Engineer: The target is a DUF4318 domain-containing protein from Bacillota: MFKKSFIIELDDSLKYPNAETICNLVEKYAVKNNEILKWESKEEIIKFYLSNVLYEVKIHMIRGGYEILCKEV

The starting antibody Fv, numbered sequentially along each chain, is: VH: QVQLKQSGAELMKPGASVKISCKATGYTITDNNMEWVKQRPGHGLEWIGEIVPYDGYTNYNEKFKGKATLTADTSSNTAYMQLSSLTSEDSAVYYCARLPPPGIDDELGPRLDFWGQGTSVTVSS VL: DIQLTQSPASLSASVGETVTITCRASGNIYGRLAWYQQKQGKSPQLLVYNANRLADGVPSRFSGSGSGTQYSLKINSLQPEDFGNYYCQHSLMLPFTFGGGTKLELK

Predicted complex (target, then binder):
Amino acid sequence: MFKKSFIIELDDSLKYPNAETICNLVEKYAVKNNEILKWESKEEIIKFYLSNVLYEVKIHMIRGGYEILCKEV
Amino acid sequence: QVQLKQSGAELMKPGASVKISCKATGYTITDNNMEWVKQRPGHGLEWIGEIVPYDGYTNYNEKFKGKATLTADTSSNTAYMQLSSLTSEDSAVYYCARLPPPGIDDELGPRLDFWGQGTSVTVSS
Amino acid sequence: DIQLTQSPASLSASVGETVTITCRASGNIYGRLAWYQQKQGKSPQLLVYNANRLADGVPSRFSGSGSGTQYSLKINSLQPEDFGNYYCQHSLMLPFTFGGGTKLELK
């Protein structure tokens, strides 16, 4: 069984995002995908539900800078 | 011709429990989420929680955890809310309301498109 | 949690007038706002969702607008059947919350 994951792109991928930036982008992602959000944690280890699936945020360093990886827990 | 028909008014004693039913006609309850809302005079509307009748998954407003229990019986196309340990604060009208699944069109946002007629619960002092 | 502040709490108007009800969110809700009408003794009924989209069967004299934290419901050419209570509700995240309501009364 594969765990779900997706990437949220940063507006400025050369800068490590703070919690406020991450949470705002998660909210925008939920709206764009027509999903209802439920926050579990908005700081330290950021976690949220989309359509009753729990995700954990990880920040990845890639070739163009940082990206937000959201991974099913 | 979607309809949500709720069970009748209840007069209850403090400490008792009550179970409110919400029978759906015109659609199959496993196709949509069911939301529950409390209305008290002077307190407006409060979201209690939701159930996903397909698998029984529930989400509760923190204020109502331990107070409300949401269930569904797909064979009777009926959702239920049980209120426990009743107090005068629980005297209210309770509604069920349908939350359709998200559409492909980005303009089809979440909405409570059909509501039951309401169930009045009165807890005597 | 997102809190919704609705104003005015009550409003008196005459048939034929245009009225506007506002709803302010404590944070950006990205247009995820619905308006409901509740007539005396009845359940709420959906009027507007996604800030500005009319529900099926709702007269065109109703319109919703707004973005970010500021939203409005406008009723043009008020009709006798429009008197009652109006509520806004956000659906960005759980818990859903409602505005405190606006009672629209005949002057």
């Amino acid at each position: 069984m594969f765990k779900k994951s997706f990437i949220i792109e940063l507006d400025d991928s050369l800068k490590y995002p703070n919690a406020e930036t991450i949470c705002n982008l998660v909210e925008k992602y939920a709206v764009k995908n027509n999903e209802i959000l439920k926050w579990e944690s908005k700081e330290e280890i950021i976690k949220f539900y989309l359509s009753n699936v729990l995700y954990e945020v990880k920040i990845h360093m890639i070739r163009g800078g940082y990206e937000i990886l959201c991974k099913e827990v | 011709q979607v309809q949500l028909k709720q069970s009748g008014a209840e007069l209850m004693k403090p400490g008792a429990s009550v179970k409110i039913s919400c029978k759906a006609t015109g659609y199959t309850i496993t196709d949509n989420n069911m939301e529950w809302v409390k209305q008290r005079p002077g307190h407006g509307l409060e979201w209690i929680g939701e159930i996903v009748p397909y698998d029984g998954y529930t989400n509760y407003n923190e204020k109502f955890k331990g107070k409300a229990t949401l269930t569904a019986d797909t064979s009777s196309n009926t959702a239920y809310m049980q209120l426990s340990s009743l107090t005068s604060e629980d005297s209210a009208v309770y509604y069920c309301a349908r939350l359709p699944p998200p559409g492909i069109d980005d303009e089809l946002g979440p909405r409570l498109d059909f509501w039951g007629q309401g169930t009045s619960v009165t807890v005597s002092s | 949690d997102i809190q919704l502040t609705q104003s005015p709490a009550s409003l008196s108007a005459s048939v034929g007038e245009t009225v506007t009800i506002t709803c302010r969110a404590s944070g950006n809700i990205y247009g995820r706002l619905a308006w409901y009408q509740q007539k005396q003794g009845k359940s709420p009924q959906l009027l507007v969702y996604n800030a500005n989209r009319l529900a099926d069967g709702v007269p065109s004299r109703f319109s919703g607008s707004g973005s970010g934290t500021q939203y409005s419901l406008k009723i043009n050419s008020l009709q006798p059947e429009d008197f009652g209570n109006y509520y806004c509700q956000h659906s960005l995240m759980l818990p859903f919350t409602f505005g405190g309501g606006t009672k629209l009364e005949l002057k």

Analyst: Nothing here is measured in a lab; every structure and every effect is a computed prediction.

Engineer: What does light S91L, in CDR-L3, do?

Analyst: It is predicted to be strongly deleterious. The serine only grazes target I36, and with leucine there is no reliable model of the complex. The larger side chain may not fit, so the start remains the reference.

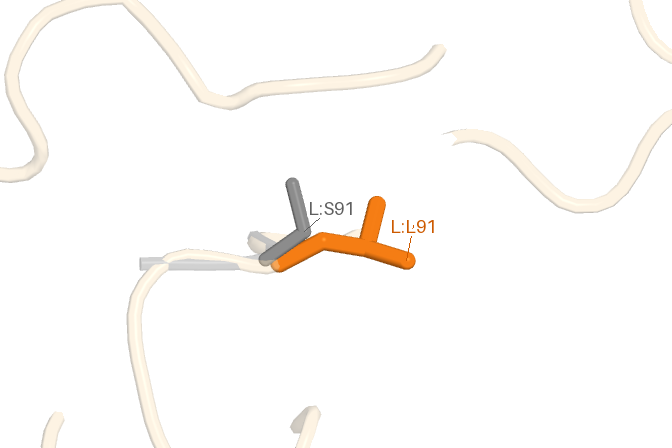
Light S91L overlaid on the earlier pose, with the old side chain gray, the new one orange and no target residue, otherwise blue, near enough to draw. Here and below, any dashes link polar atoms that lie close in one sampled model; the text follows the consensus of the predictions, so the two can differ.

Engineer: And heavy D31S/Y57V/P101K, one substitution in each heavy CDR?

Analyst: That ranks higher and becomes the reference. Valine rests against target N52 as tyrosine did, while heavy 31 and 101 make no lasting contact before or after. Heavy P102 shifts from target N34 to I36, heavy G103 gains a backbone hydrogen bond with N34, and light Y30 gains a hydrogen bond to target E27, which light M93 leaves. The loops may sit better, but no single substitution can be credited.

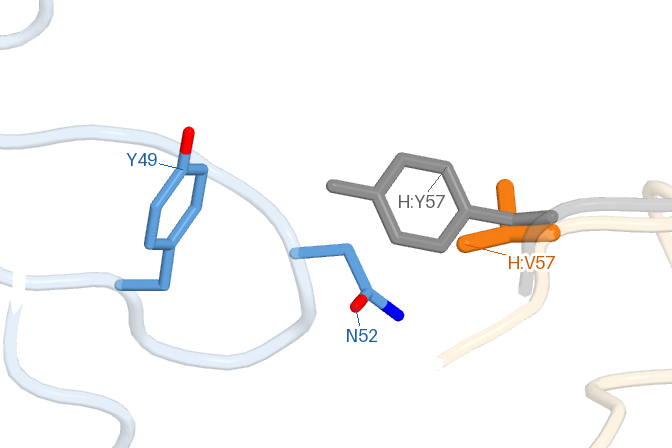
Heavy Y57V with target Y49 and N52.

Engineer: How does heavy D106S fare in CDR-H3?

Analyst: It is expected to be a stronger binder, and is carried forward. A backbone hydrogen bond to target N34 gives way to packing against that residue. A small, uncharged side chain may be easier to settle beside this target loop.

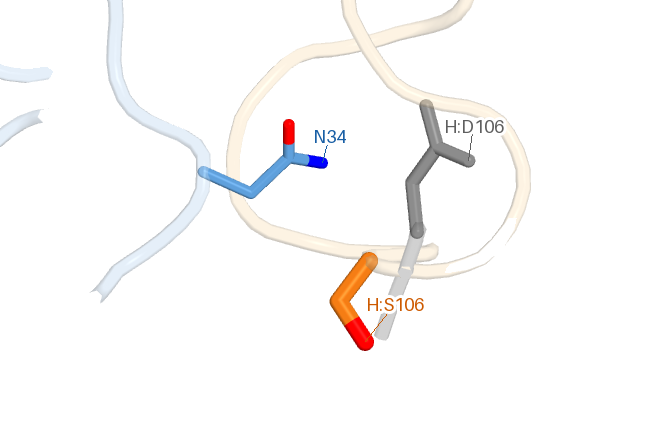
Heavy D106S with target N34.

Engineer: What about light Y30N, in CDR-L1?

Analyst: It ranks lower than the reference. Tyrosine lies along the target helix at E27, K28 and V31 and hydrogen-bonds to E27. Asparagine reaches only V31, so the ring's length and broad face probably matter.

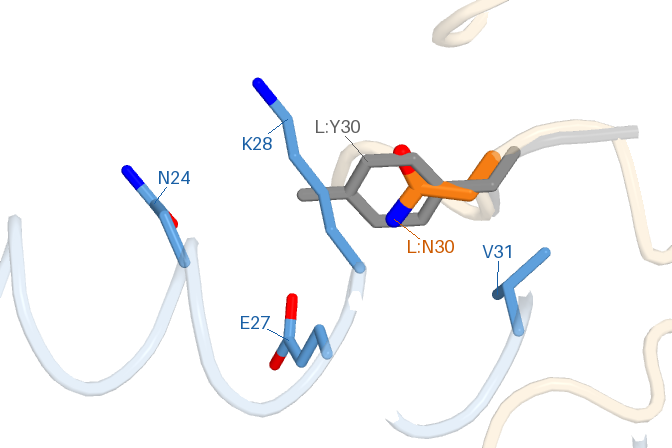
Light Y30N with target N24, E27, K28 and V31.

Engineer: What happens with heavy P102G?

Analyst: The variant is expected to be a much weaker binder. Proline sits against target I36, whereas glycine merely brushes target N34. The substitution removes a nonpolar contact and probably loosens CDR-H3 as well.

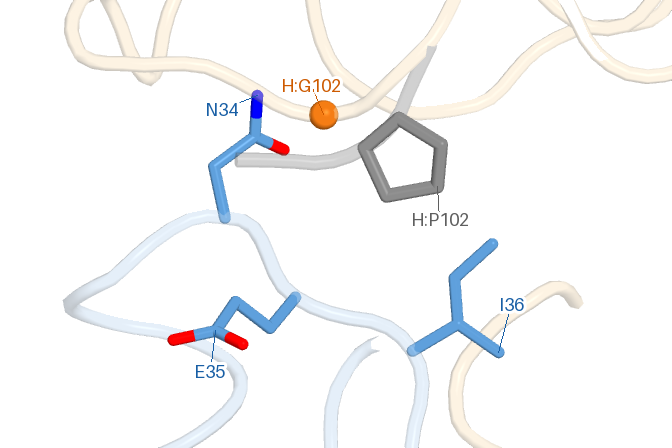
Heavy P102G with target N34, E35 and I36.

Engineer: Take heavy V57Y with light S91T/M93I.

Analyst: Together they rank far lower. Tyrosine still meets target N52, and isoleucine keeps methionine's contacts with target E27, L37 and W39, while threonine gives up a faint touch on I36. Heavy L99 and P110 also leave target I36, and light L92 loses its backbone hydrogen bond with target L37. Those losses may contribute, but the culprit is not isolated.

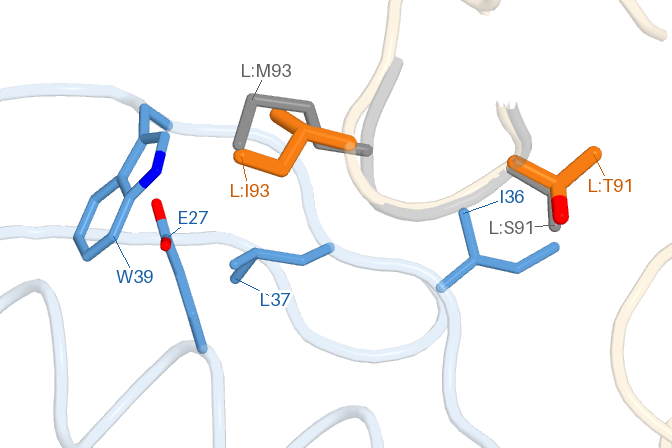
Light M93I and S91T with target E27, I36, L37 and W39.

Engineer: And heavy D105E with light L92F/M93D?

Analyst: The combination is predicted to be severely deleterious, with no dependable binding position. In the reference, heavy D105 skims target N34, light L92 bonds to the backbone of target L37, and light M93 covers target E27, L37 and W39. An aspartate beside E27 and those nonpolar residues is a plausible problem, though untested alone.

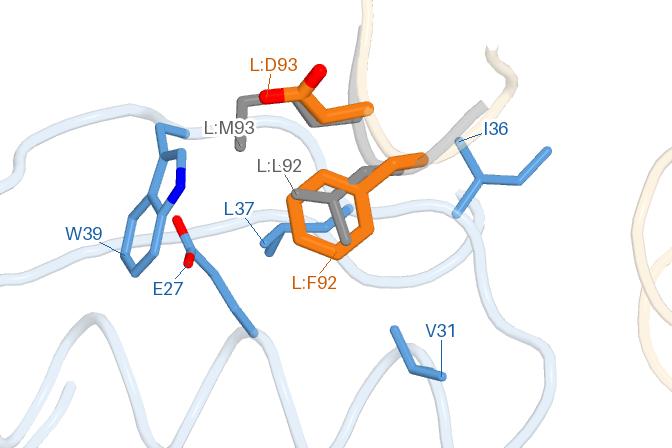
Light L92F and M93D with target E27, V31, I36, L37 and W39.

Engineer: How about heavy D105L/G109S with light R32L?

Analyst: This ranks far below the reference, and its placement is uncertain. Both original heavy residues only graze target N34, but light R32, in CDR-L1, lies against target V31 and hydrogen-bonds to its backbone. A leucine side chain cannot make that bond, which may be part of the cost.

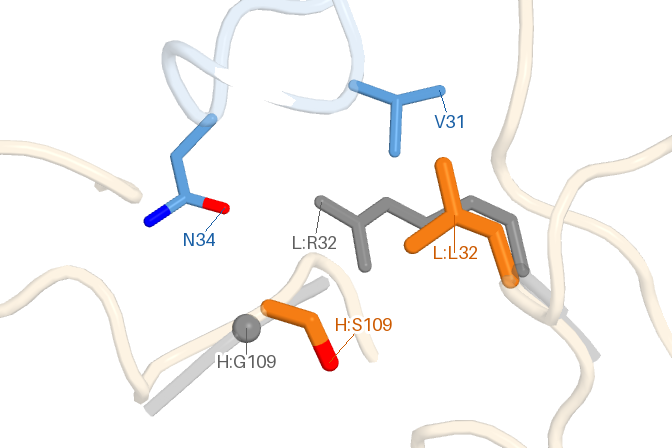
Light R32L and heavy G109S with target V31 and N34.

Engineer: What does heavy I104P do?

Analyst: It is predicted to be neutral, so the reference keeps isoleucine. Neither residue holds a contact with the target, and this part of CDR-H3 seems to tolerate proline's rigidity.

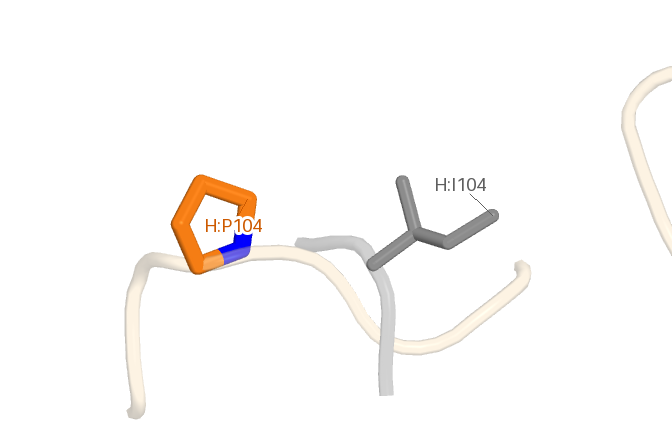
Heavy I104P, with the old binder overlaid on the new pose and no target residue near enough to draw.

Engineer: And light M93S?

Analyst: It ranks about level and is not kept. Serine retains target L37 but loses E27 and W39, while neighbouring light L92 picks up E27, perhaps compensating. A large side chain is apparently not essential here.

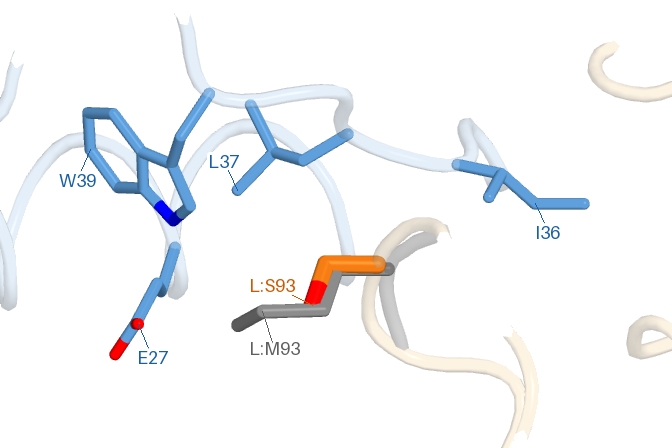
Light M93S with target E27, I36, L37 and W39.

Engineer: What comes of heavy V52I/N59D with light L94F?

Analyst: A far weaker binder is expected. In CDR-H2, heavy 52 loses its slight touch on target N52, and heavy 59 trades hydrogen bonds to target K38 and N52 for a salt bridge with K38. Phenylalanine keeps target I36 and the backbone bond with L37 but loses K38, and heavy L99 leaves I36. The new charge pair does not rescue this combination.

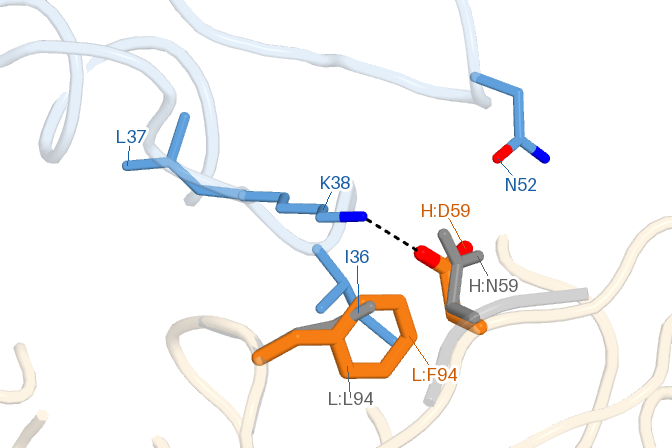
Light L94F and heavy N59D with target I36, L37, K38 and N52.

Engineer: What about light L92F alone?

Analyst: It is predicted to be deleterious. Phenylalanine preserves the backbone bond with target L37 and adds contacts with E27 and V31, but light R32 stops packing against V31. The ring may crowd the arginine, so extra contact need not help.

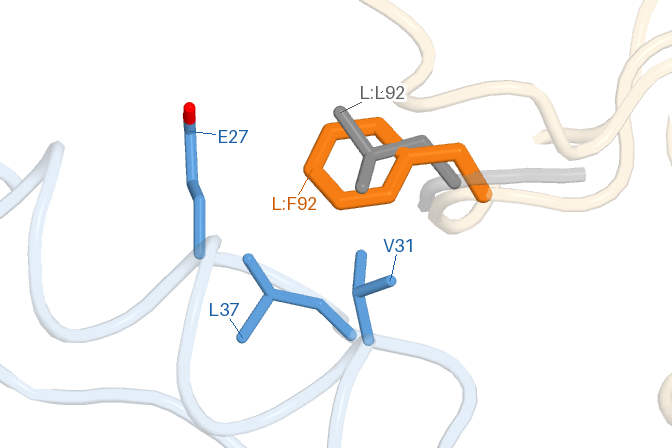
Light L92F with target E27, V31 and L37.

Engineer: How does heavy D105S with light S91T/M93Y compare?

Analyst: It ranks higher and is the new reference. Heavy 105 goes from skimming target N34 to a backbone hydrogen bond with it. Tyrosine covers target E27, L37 and W39 as methionine did, an aromatic ring plausibly suiting that partly nonpolar patch, and light L92 gains E27. Threonine again has no lasting contact, heavy L99 and P110 again stop packing on target I36, and light Y30 leaves target V31. So neither S91T nor those I36 losses suffice to explain the drop in round six, and the credit here cannot be divided.

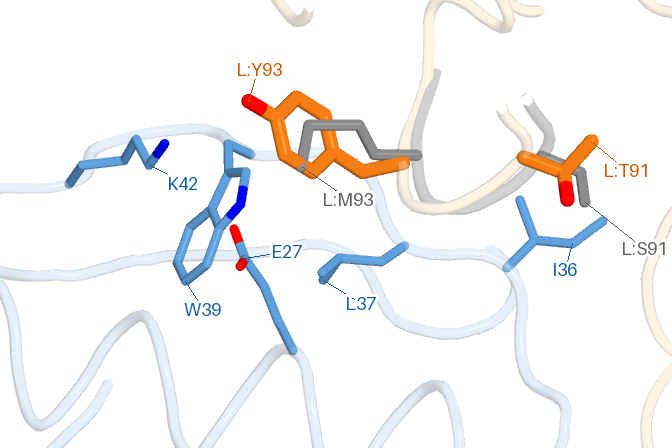
Light M93Y and S91T with target E27, I36, L37, W39 and K42.

Engineer: And light R32Q?

Analyst: It is expected to be a weaker binder. Glutamine still lies against target V31 but lacks arginine's hydrogen bonds to the V31 backbone and N34. Arginine's reach and multiple donors seem to suit this end of the helix.

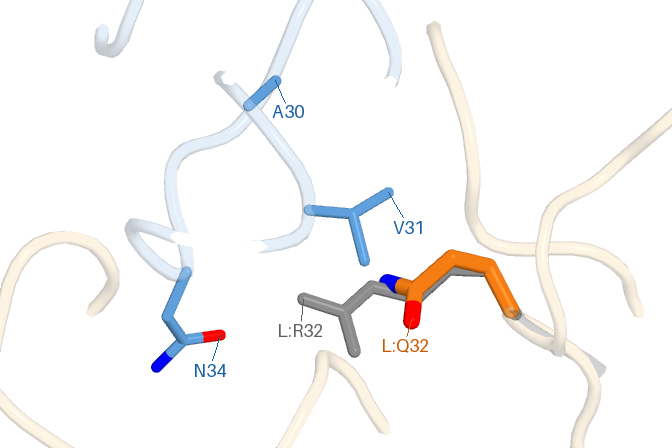
Light R32Q with target A30, V31 and N34.

Engineer: What about heavy Y54K/I104P/S105D?

Analyst: The set is predicted to be neutral, and the reference stands. Heavy 54, in CDR-H2, stays clear of the target, and heavy 104 brushes target N33 instead of N34. Restoring aspartate at heavy 105 removes the backbone bond to N34, suggesting that bond is dispensable unless the other substitutions offset its loss.

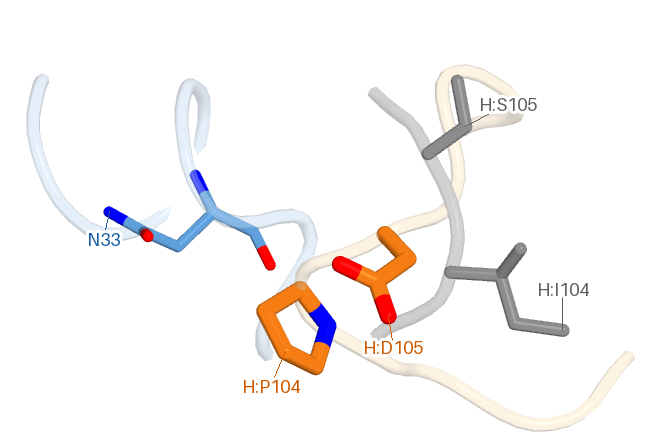
Heavy S105D and I104P with target N33, the old binder overlaid on the new pose.

Engineer: Take heavy E50V with light L92N/L94V.

Analyst: That ranks much lower, with no trustworthy model of the complex. In the reference, heavy E50 of CDR-H2 grazes target I36 and light L92 meets E27. Light L94 lies across target I36 and K38 and pairs its backbone with L37. A shorter valine might fit that strand poorly, but any of the three could be responsible.

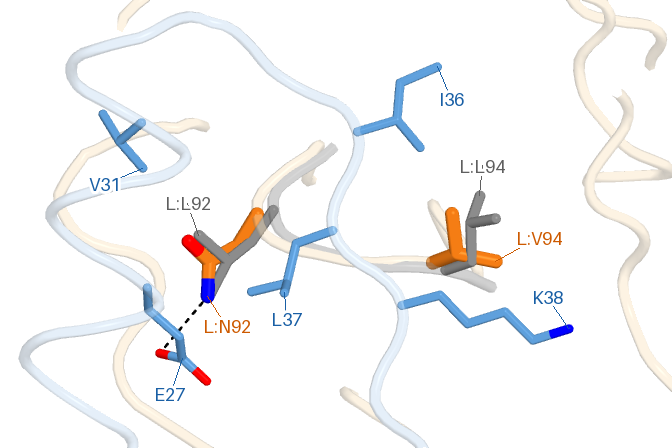
Light L94V and L92N with target E27, V31, I36, L37 and K38.

Engineer: And heavy P110R with light Y93F/L94G?

Analyst: The prediction is strongly deleterious, and the binding position is unresolved. Heavy P110 only skims target N34, and phenylalanine keeps the ring that light Y93 lays on target E27, L37 and W39. Glycine removes the side chain covering target I36 and K38, making it a reasonable but unproven suspect.

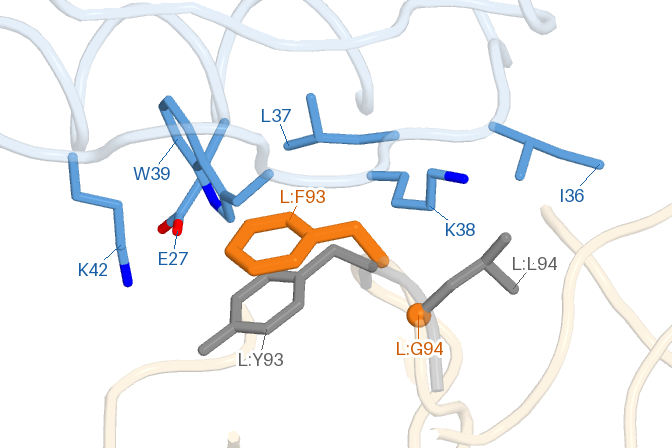
Light Y93F and L94G overlaid on the earlier pose, with target E27, I36, L37, K38, W39 and K42.

Engineer: What does heavy S106D/L108G with light R32N do?

Analyst: It is expected to bind far more weakly, and no reliable placement emerges. Heavy S106 lightly touches target V31, K32 and N34, and heavy L108 grazes N34. The set reverses the favorable substitution of round three and shortens light R32, which hydrogen-bonds to target V31 and N34. Both probably contribute.

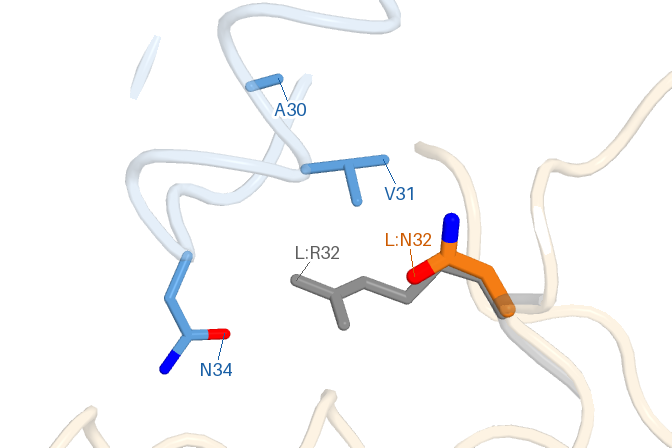
Light R32N overlaid on the earlier pose, with target A30, V31 and N34.

Engineer: Which design comes out best overall?

Analyst: The reference from round thirteen, carrying heavy D31S/Y57V/P101K/D105S/D106S and light S91T/M93Y. It ranks far higher than the start, with a confidently predicted interface. Its sequence is: VH: QVQLKQSGAELMKPGASVKISCKATGYTITSNNMEWVKQRPGHGLEWIGEIVPYDGVTNYNEKFKGKATLTADTSSNTAYMQLSSLTSEDSAVYYCARLPKPGISSELGPRLDFWGQGTSVTVSS VL: DIQLTQSPASLSASVGETVTITCRASGNIYGRLAWYQQKQGKSPQLLVYNANRLADGVPSRFSGSGSGTQYSLKINSLQPEDFGNYYCQHTLYLPFTFGGGTKLELK

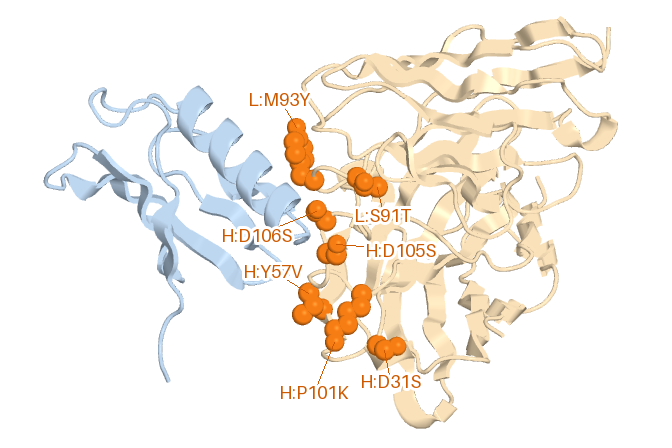
The whole final complex, with the target pale blue, the binder pale orange and side chains that differ from the start as orange spheres.

Engineer: So what does this target want from a binder?

Analyst: Against the target helix, the predictions favor tyrosine at light 30 for E27 and K28, and arginine at light 32 to hydrogen-bond with V31 and N34. Around target I36, they favor proline at heavy 102 and a small residue at light 91. Uncharged serine is preferred at heavy 106, beside target N34.

Along the target strand, the best design uses leucine at light 94, pairing backbones with L37, and tyrosine at light 93 over L37 and W39, though that position has some latitude. Heavy N59 hydrogen-bonds to target K38 and N52. The evidence for heavy 59 and light 94 comes only from combined substitutions.

The predictions argue against shortening light 30 or 32, glycine at heavy 102, leucine at light 91 and phenylalanine at light 92.